A helical minibinder against an SGNH hydrolase-type esterase

A surface that mixes arginines with nonpolar side chains poses two problems at once: a partner must displace water from the hydrophobic groups while leaving the charges solvated or paired. The site in this study, a largely helical face of an SGNH hydrolase-type esterase domain-containing protein from Pseudomonadota, was such a surface. All structures and binding outcomes described here were computed rather than measured.

The target sequence was: MLECLILGDSIARGTGRAVNALYDPGCDVQAEQSASTERILAWQKPAKYYGTIIVAVGSNDAAGRRLSDRLARLRRGLATRKVVWLLPYARPQAYAVRSIAVRYGDRVIDLATFRSRDRVHPASYGDIANALFE

The starting minibinder, of 85 residues, was: NYGDYRSMNAAELLAFLEDFRRENPDLSPPARRLINLIIQMLREQAAGTLKGAPTTPQEKADFLEQMRIMADELFDIVDEDRARQ

Predicted structure:
């Protein structure tokens, strides 16, 4: 049912756990705590085709032009019909991610509309999982 | 290039981009979406309605710098679009 990949940092990991608790089968997950966008760009992505890729990146990046360039490169490498970006709580990084999403017509879910535990992680990943598939 | 937008404050950048959008009604879909986003965010900041709006002087400076970076991206797209025509 969910032919999807959840890709990114610790937020992707938490989101993946919540999605896969609610759905069977859920999404494949490729996630690493504290991963920067540069780190994620270096990953070899799964060979499988996904109809949807959910991306949570930016929380472990310095804001600026380099982040925007790396996000654009990351997006160009995604072969899918639909991308959903989870915007980080940090606003400059959220704006950078949003600009790439808008450029490509991707979907955005802004984590800042959900209560945070520590200004980086959502307090409830279940709420994020529900927002993704409503 | 497109002038001195990188030295503009938020109100000046907003006015500049509004003029640019009006003067360029045939922007490509990516450029159209991006200029609309930047204008929307600058308007929301000015109106006090931006979610997660910057409140400290440093946060306001970071916000403006990010808007300038997004304008750079916009004009890169516009340049690429024009080069293909």
């Amino acid at each position: 049912m969910l032919e999807c990949l959840i890709l990114g940092d610790s937020i992707a990991r938490g989101t993946g756990r919540a999605v896969n608790a609610l759905y069977d089968p859920g999404c494949d997950v490729q996630a690493e705590q504290s991963a920067s966008t540069e780190r994620i760009l270096a990953w070899q992505k799964p060979a499988k085709y996904y109809g949807t890729i959910i991306v949570a990146v930016g929380s472990n990046d310095a804001a600026g032009r380099r982040l925007s360039d790396r996000l654009a490169r990351l997006r160009r490498g995604l072969a899918t019909r639909k991308v959903v970006w989870l915007l980080p709580y940090a606003r400059p990084q959220a704006y950078a991610v949003r600009s790439i999403a808008v450029r490509y017509g991707d979907r955005v879910i802004d984590l800042a509309t959900f209560r945070s535990r520590d200004r980086v992680h959502p307090a409830s990943y279940g709420d994020i999982a529900n927002a993704l598939f409503e | 290039n497109y002038g001195d937008y990188r030295s503009m404050n938020a109100a000046e950048l907003l006015a500049f981009l509004e003029d640019f959008r009006r003067e360029n009604p045939d922007l490509s879909p990516p450029a159209r979406r991006l200029i609309n986003l930047i204008i929307q965010m600058l308007r929301e900041q000015a109106a006090g309605t931006l979610k997660g709006a910057p409140t400290t002087p440093q946060e306001k400076a970071d916000f403006l710098e990010q808007m300038r970076i997004m304008a750079d991206e916009l004009f890169d797209i516009v340049d690429e679009d024009r080069a293909r025509q």

The binder's second and third helices lay against the target helix bearing Tyr95, Val102 and Arg103. Each trial made one mutation in the parent sequence, meaning the best binder design up to that point.

The first trial, p.Gln66Arg, changed a third-helix residue that rested against target Tyr95 and Ala96. Predicted binding strength was lower than for the parent sequence. The arginine kept both contacts and added hydrogen bonds to target Ser68 and the Gly64 backbone. Bringing a positive charge to an arginine-rich face may have cost more than those bonds returned.

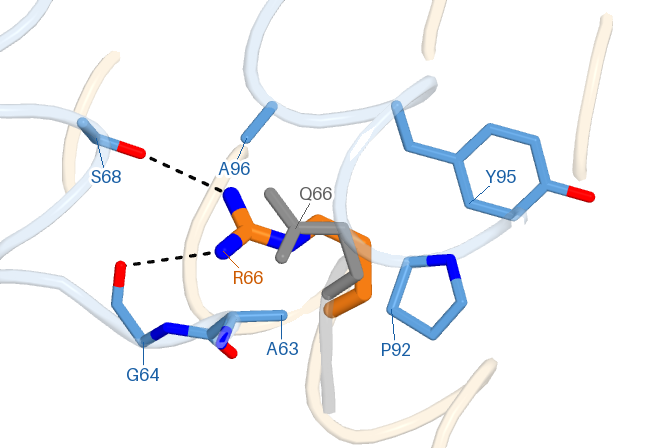
The p.Gln66Arg site with target Gly64, Ser68, Tyr95 and Ala96; in close-ups the old side chain is gray, the new one orange and target residues blue. The close-ups each come from a single predicted structure, whose polar contacts are dashed; the description keeps to bonds found in a majority of the models.

In the second helix, p.Arg33Trp replaced an arginine that hydrogen-bonded to the backbone of target Val102 and Arg103 and lay against Val102 and Gly105. The target was expected to find this variant a far looser partner. No reliable binding arrangement emerged. A rigid indole presumably could not reproduce the reach and multiple hydrogen-bond donors of arginine.

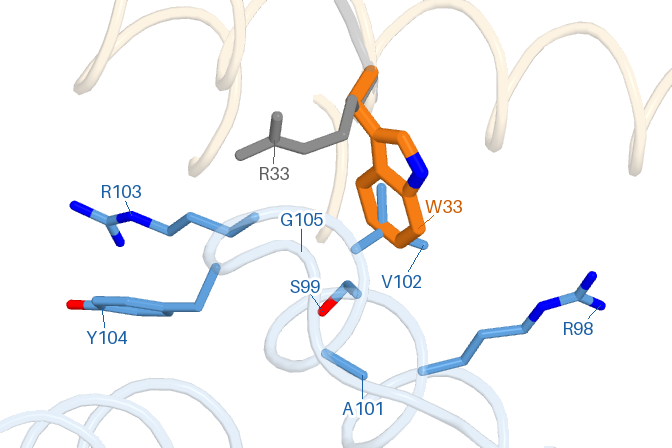
The p.Arg33Trp variant laid onto the earlier pose, beside target Val102, Arg103 and Gly105.

With p.Gln66Glu, the amide beside target Tyr95 and Ala96 became a carboxylate of similar size. This was predicted to strengthen binding, and the mutation was carried forward. Glutamate hydrogen-bonded to the target's Gly64 backbone and met Pro92 and Tyr95, while binder Met70 gained contact with that tyrosine. Since arginine had also bonded to Gly64, a charge complementary to the basic surface was the likelier advantage.

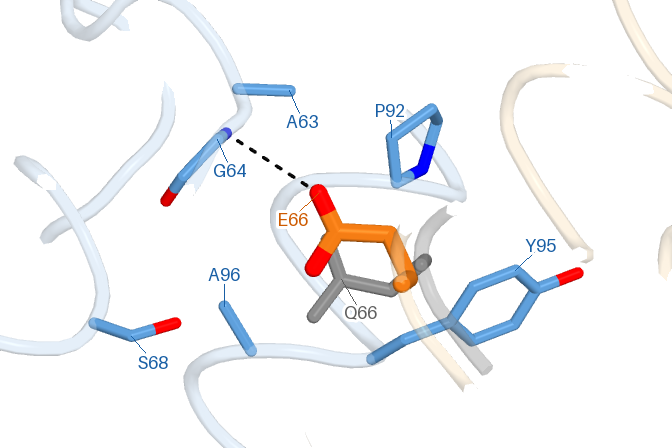
The p.Gln66Glu site with target Gly64, Pro92, Tyr95 and Ala96.

The mutation p.Lys51Leu altered a binder loop residue in contact with target Ala112. Modelled binding improved, and leucine joined the parent sequence. It touched the same alanine, so the contacts did not explain the gain, although a nonpolar side chain may have been easier to bury there than a charged one.

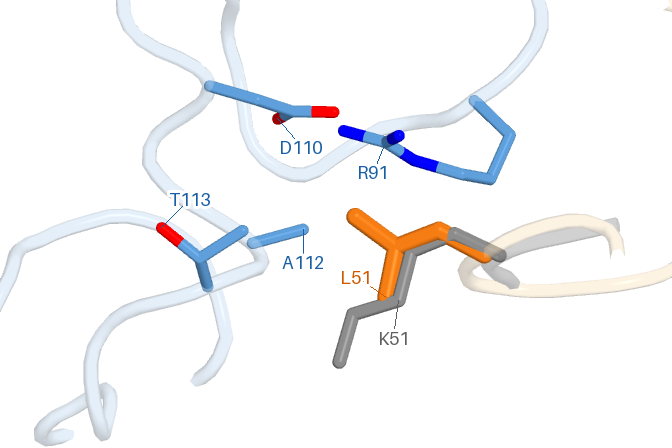
The p.Lys51Leu site with target Arg91, Asp110, Ala112 and Thr113.

In the third helix, p.Asp72Ser replaced an aspartate that formed a salt bridge with target Arg65. Computed binding strength seemed about level with the parent sequence, which was retained. Serine hydrogen-bonded to the same arginine, and binder Glu73 lost its bond to target Ser68. The ion pair apparently contributed little net stability.

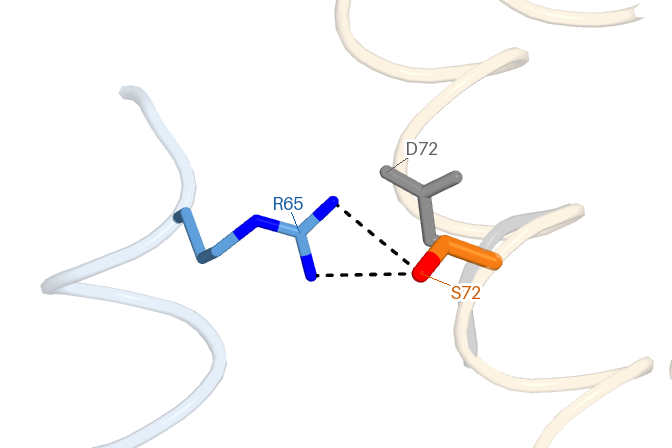
The p.Asp72Ser site with target Arg65.

The mutation p.Glu66Lys reversed the charge of the residue that bonded to the target's Gly64 backbone and touched Pro92 and Tyr95. The predicted result was a much looser partner. The binder could not be placed with confidence, consistent with a cation being unwelcome near the target's arginines.

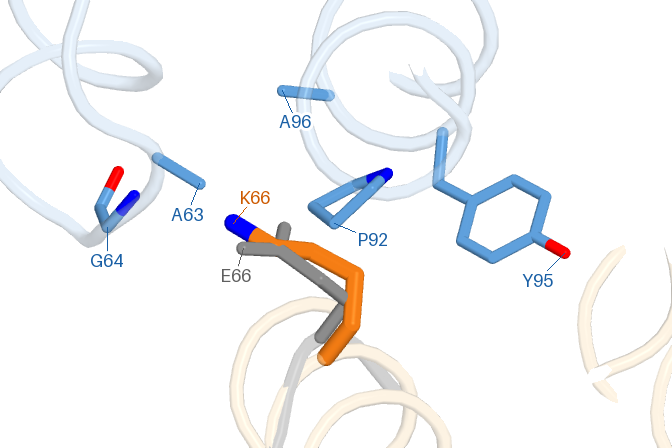
The p.Glu66Lys site with target Gly64, Pro92 and Tyr95.

With p.Arg33His, a shorter side chain replaced the arginine bonded to the backbone of target Val102 and Arg103. This was predicted to weaken binding greatly. Histidine kept the hydrogen bond and packing with Val102 but reached neither Arg103 nor Gly105. It was probably too short to span the end of the target helix, where backbone carbonyls commonly lack partners.

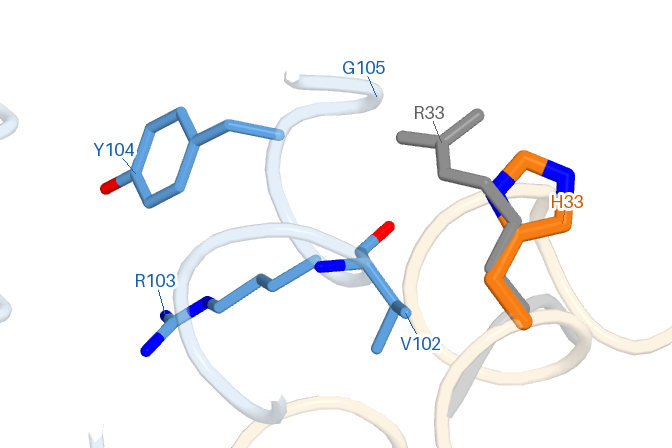
The p.Arg33His site with target Val102, Arg103 and Gly105.

The mutation p.Glu66Ile put a branched hydrocarbon where glutamate had engaged target Gly64, Pro92 and Tyr95. Computed binding deteriorated. Isoleucine touched only the tyrosine, which lost its contacts with binder Met67 and Met70. Hydrophobicity seemed a poor substitute for the charge and hydrogen bond.

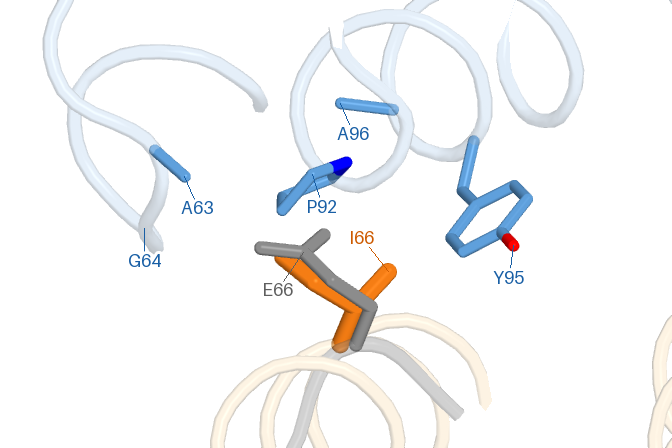
The p.Glu66Ile site with target Gly64, Pro92 and Tyr95.

Next, p.Arg33Glu reversed the charge of the side chain that met target Val102, Arg103 and Gly105. Predicted binding strength fell below that of the parent sequence. Glutamate merely grazed Val102, as might be expected of a group unable to donate hydrogen bonds to carbonyls. The contacts did not show why it cost less than histidine.

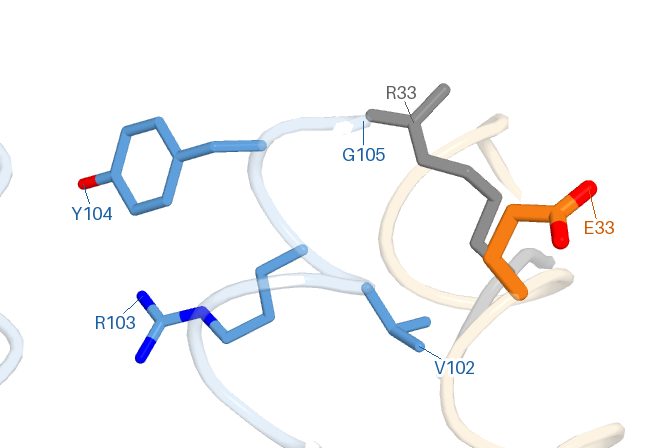
The p.Arg33Glu site with target Val102, Arg103 and Gly105.

The third-helix mutation p.Glu73Met replaced a glutamate hydrogen-bonded to target Ser68 and Ser99. The target was expected to find this variant a tighter partner, and it became the parent sequence. Methionine gave up both bonds and settled against target Ile100 and Arg103. Covering the isoleucine, and perhaps the arginine's aliphatic stem, was probably worth more than hydrogen bonds that water could also supply.

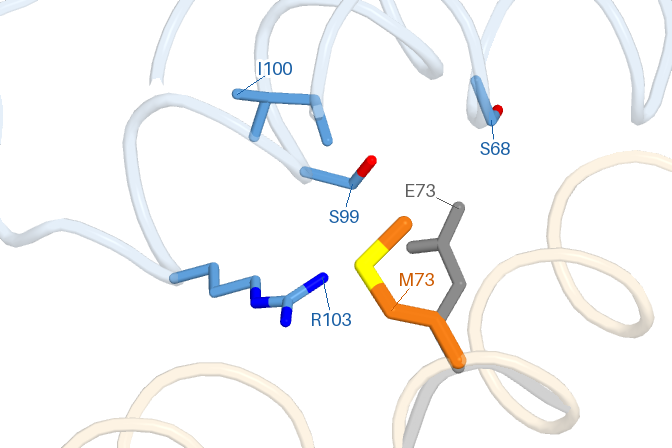
The p.Glu73Met site with target Ser68, Ser99, Ile100 and Arg103.

One helical turn along, p.Ile77Arg changed a residue that leaned on target Arg103. The calculation predicted much weaker binding. The new arginine brought its positive charge close to that of Arg103, which also lost contact with binder Met73. Repulsion and disturbed packing were the likely causes.

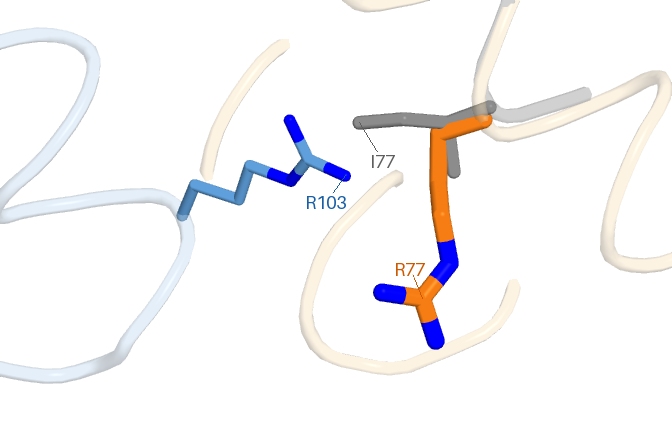
The p.Ile77Arg site with target Arg103.

The mutation p.Glu66Lys was then tried in the binder carrying Met73, again replacing the glutamate at target Gly64, Pro92 and Tyr95. Modelled binding deteriorated sharply. The binder adopted a different pose, with the lysine against target Gly77 and Ala79, suggesting once more that the original site accommodated this cation poorly.

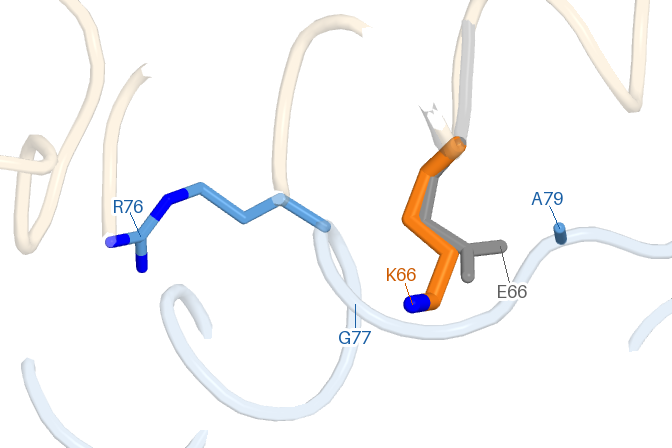
The p.Glu66Lys site with the old binder laid onto the new pose, beside target Arg76, Gly77 and Ala79.

With p.Phe63Ile, the third helix lost an aromatic ring that lay against target Tyr95. Predicted binding strength was far lower than for the parent sequence. Isoleucine touched target Arg91, Pro92 and Tyr95, and the tyrosine gained packing from binder Leu50 and a hydrogen bond with the Leu51 backbone. However, binder Met67 and Met70 parted from that tyrosine, and binder Arg33 from target Gly105. The phenylalanine may have organized a fit that the new contacts could not replace.

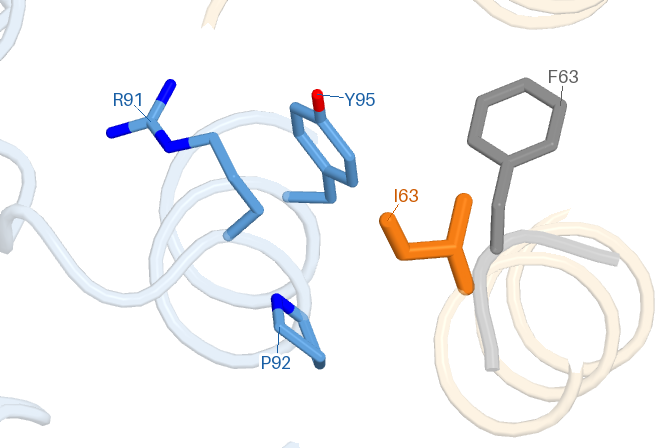
The p.Phe63Ile site with target Arg91, Pro92 and Tyr95.

The mutation p.Asp72Thr returned to the salt bridge with target Arg65. The variant was modelled as an essentially unchanged partner, and aspartate stayed. Threonine scarcely reached the arginine, supporting the inference that this pairing was dispensable.

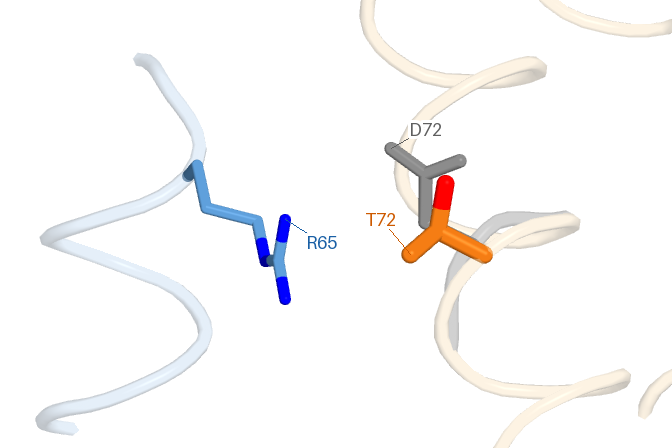
The p.Asp72Thr site with target Arg65.

With p.Glu66Asn, a shorter, neutral residue replaced the glutamate bonded to the target's Gly64 backbone. This was predicted to weaken binding. Asparagine bonded instead to the backbone of target Pro92 and still touched Tyr95, although binder Met67 no longer did. Loss of charge, and possibly of reach, offered an explanation.

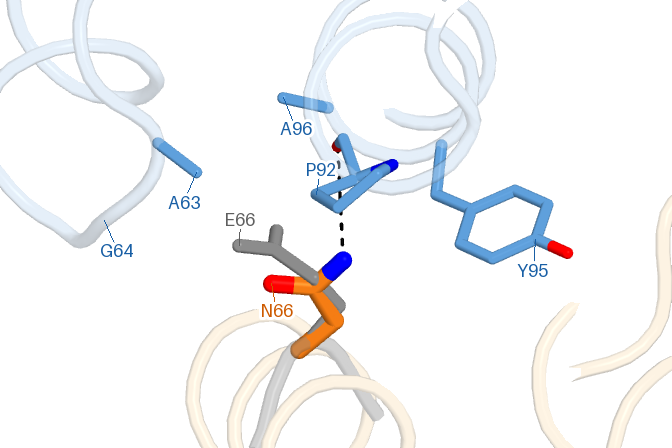
The p.Glu66Asn site with target Gly64, Pro92 and Tyr95.

The reversion p.Glu66Gln restored the starting residue where glutamate had met target Gly64, Pro92 and Tyr95. Computed binding deteriorated. Glutamine lay against target Tyr95 and Ala96 without the backbone hydrogen bond, and binder Met70 lost the tyrosine. Because the two side chains were nearly the same size, the result pointed to the carboxylate itself.

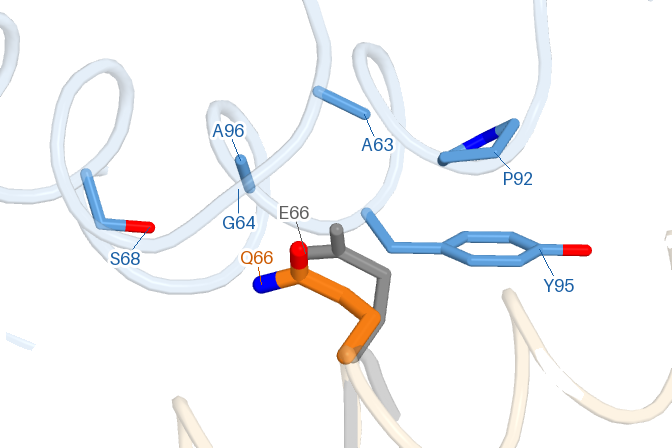
The p.Glu66Gln site with target Gly64, Pro92, Tyr95 and Ala96.

In the second helix, p.Leu37Asn replaced a leucine nestled against target Arg98, Ser99 and Val102. Predicted binding strength was lower than for the parent sequence. Asparagine hydrogen-bonded to Arg98 and still touched Val102, while binder Leu34 gained contacts with target Val102 and Arg103. These apparently did not repay the loss of the leucine's nonpolar surface.

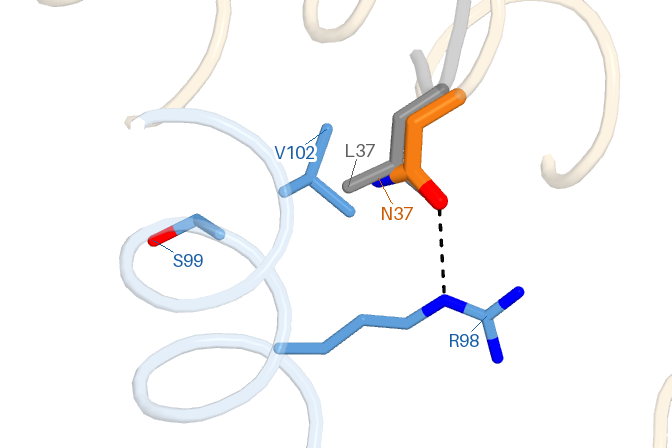
The p.Leu37Asn site with target Arg98, Ser99 and Val102.

The mutation p.Leu51Val shortened the loop residue resting on target Ala112. The target was expected to find this a comparable partner, and leucine was retained. Valine only brushed target Arg91, Tyr95, Asp110, Ala112 and Thr113. The earlier gain here may therefore have owed more to removing lysine than to a precise fit of leucine.

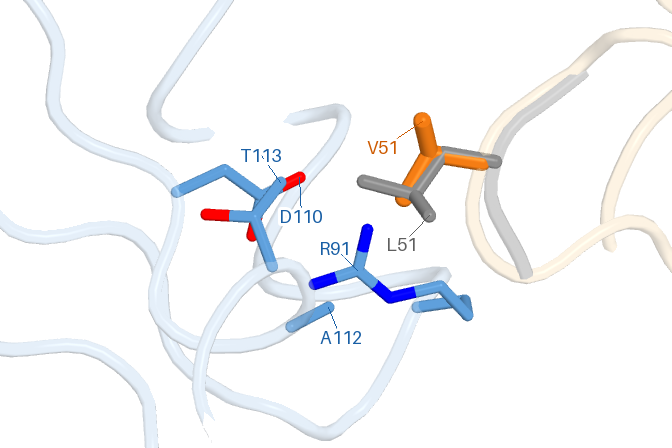
The p.Leu51Val site with target Arg91, Asp110, Ala112 and Thr113.

The best design combined p.Lys51Leu, p.Gln66Glu and p.Glu73Met. It was predicted to bind far better than the starting minibinder, through a confidently modelled interface.

Its sequence was: NYGDYRSMNAAELLAFLEDFRRENPDLSPPARRLINLIIQMLREQAAGTLLGAPTTPQEKADFLEEMRIMADMLFDIVDEDRARQ

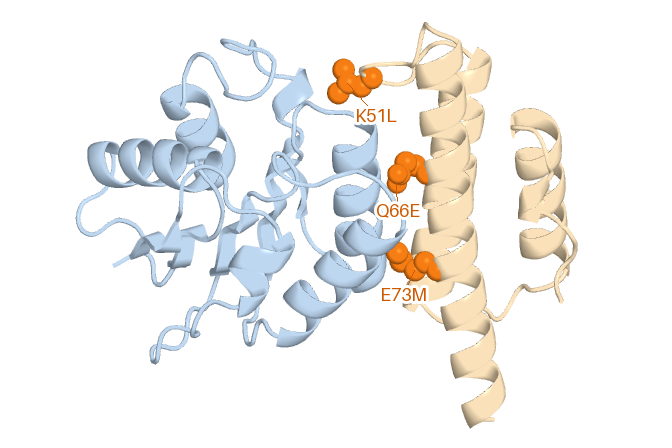
The whole final complex, with the target pale blue, the binder pale orange and the side chains that differ from the start as orange spheres.

The predictions favored a nonpolar patch flanked by two charged residues bonded to the target backbone. Binder Arg33 supplied a long hydrogen-bond donor at target Val102 and Arg103, and binder Glu66 a carboxylate at target Gly64. The patch was best served by aromatic Phe63 against target Tyr95, Leu37 against target Val102, and Met73 and Ile77 against target Arg103. Binder Met41, Met67 and Met70 also surrounded the tyrosine but were never varied. Binder position 51 accepted leucine or valine, and position 72 did not need its charge.

The predictions disfavored positive charge at binder positions 51, 66 and 77, neutral residues in place of Glu66, every replacement tried for Arg33, a polar amide at position 37, and isoleucine in place of the ring at position 63.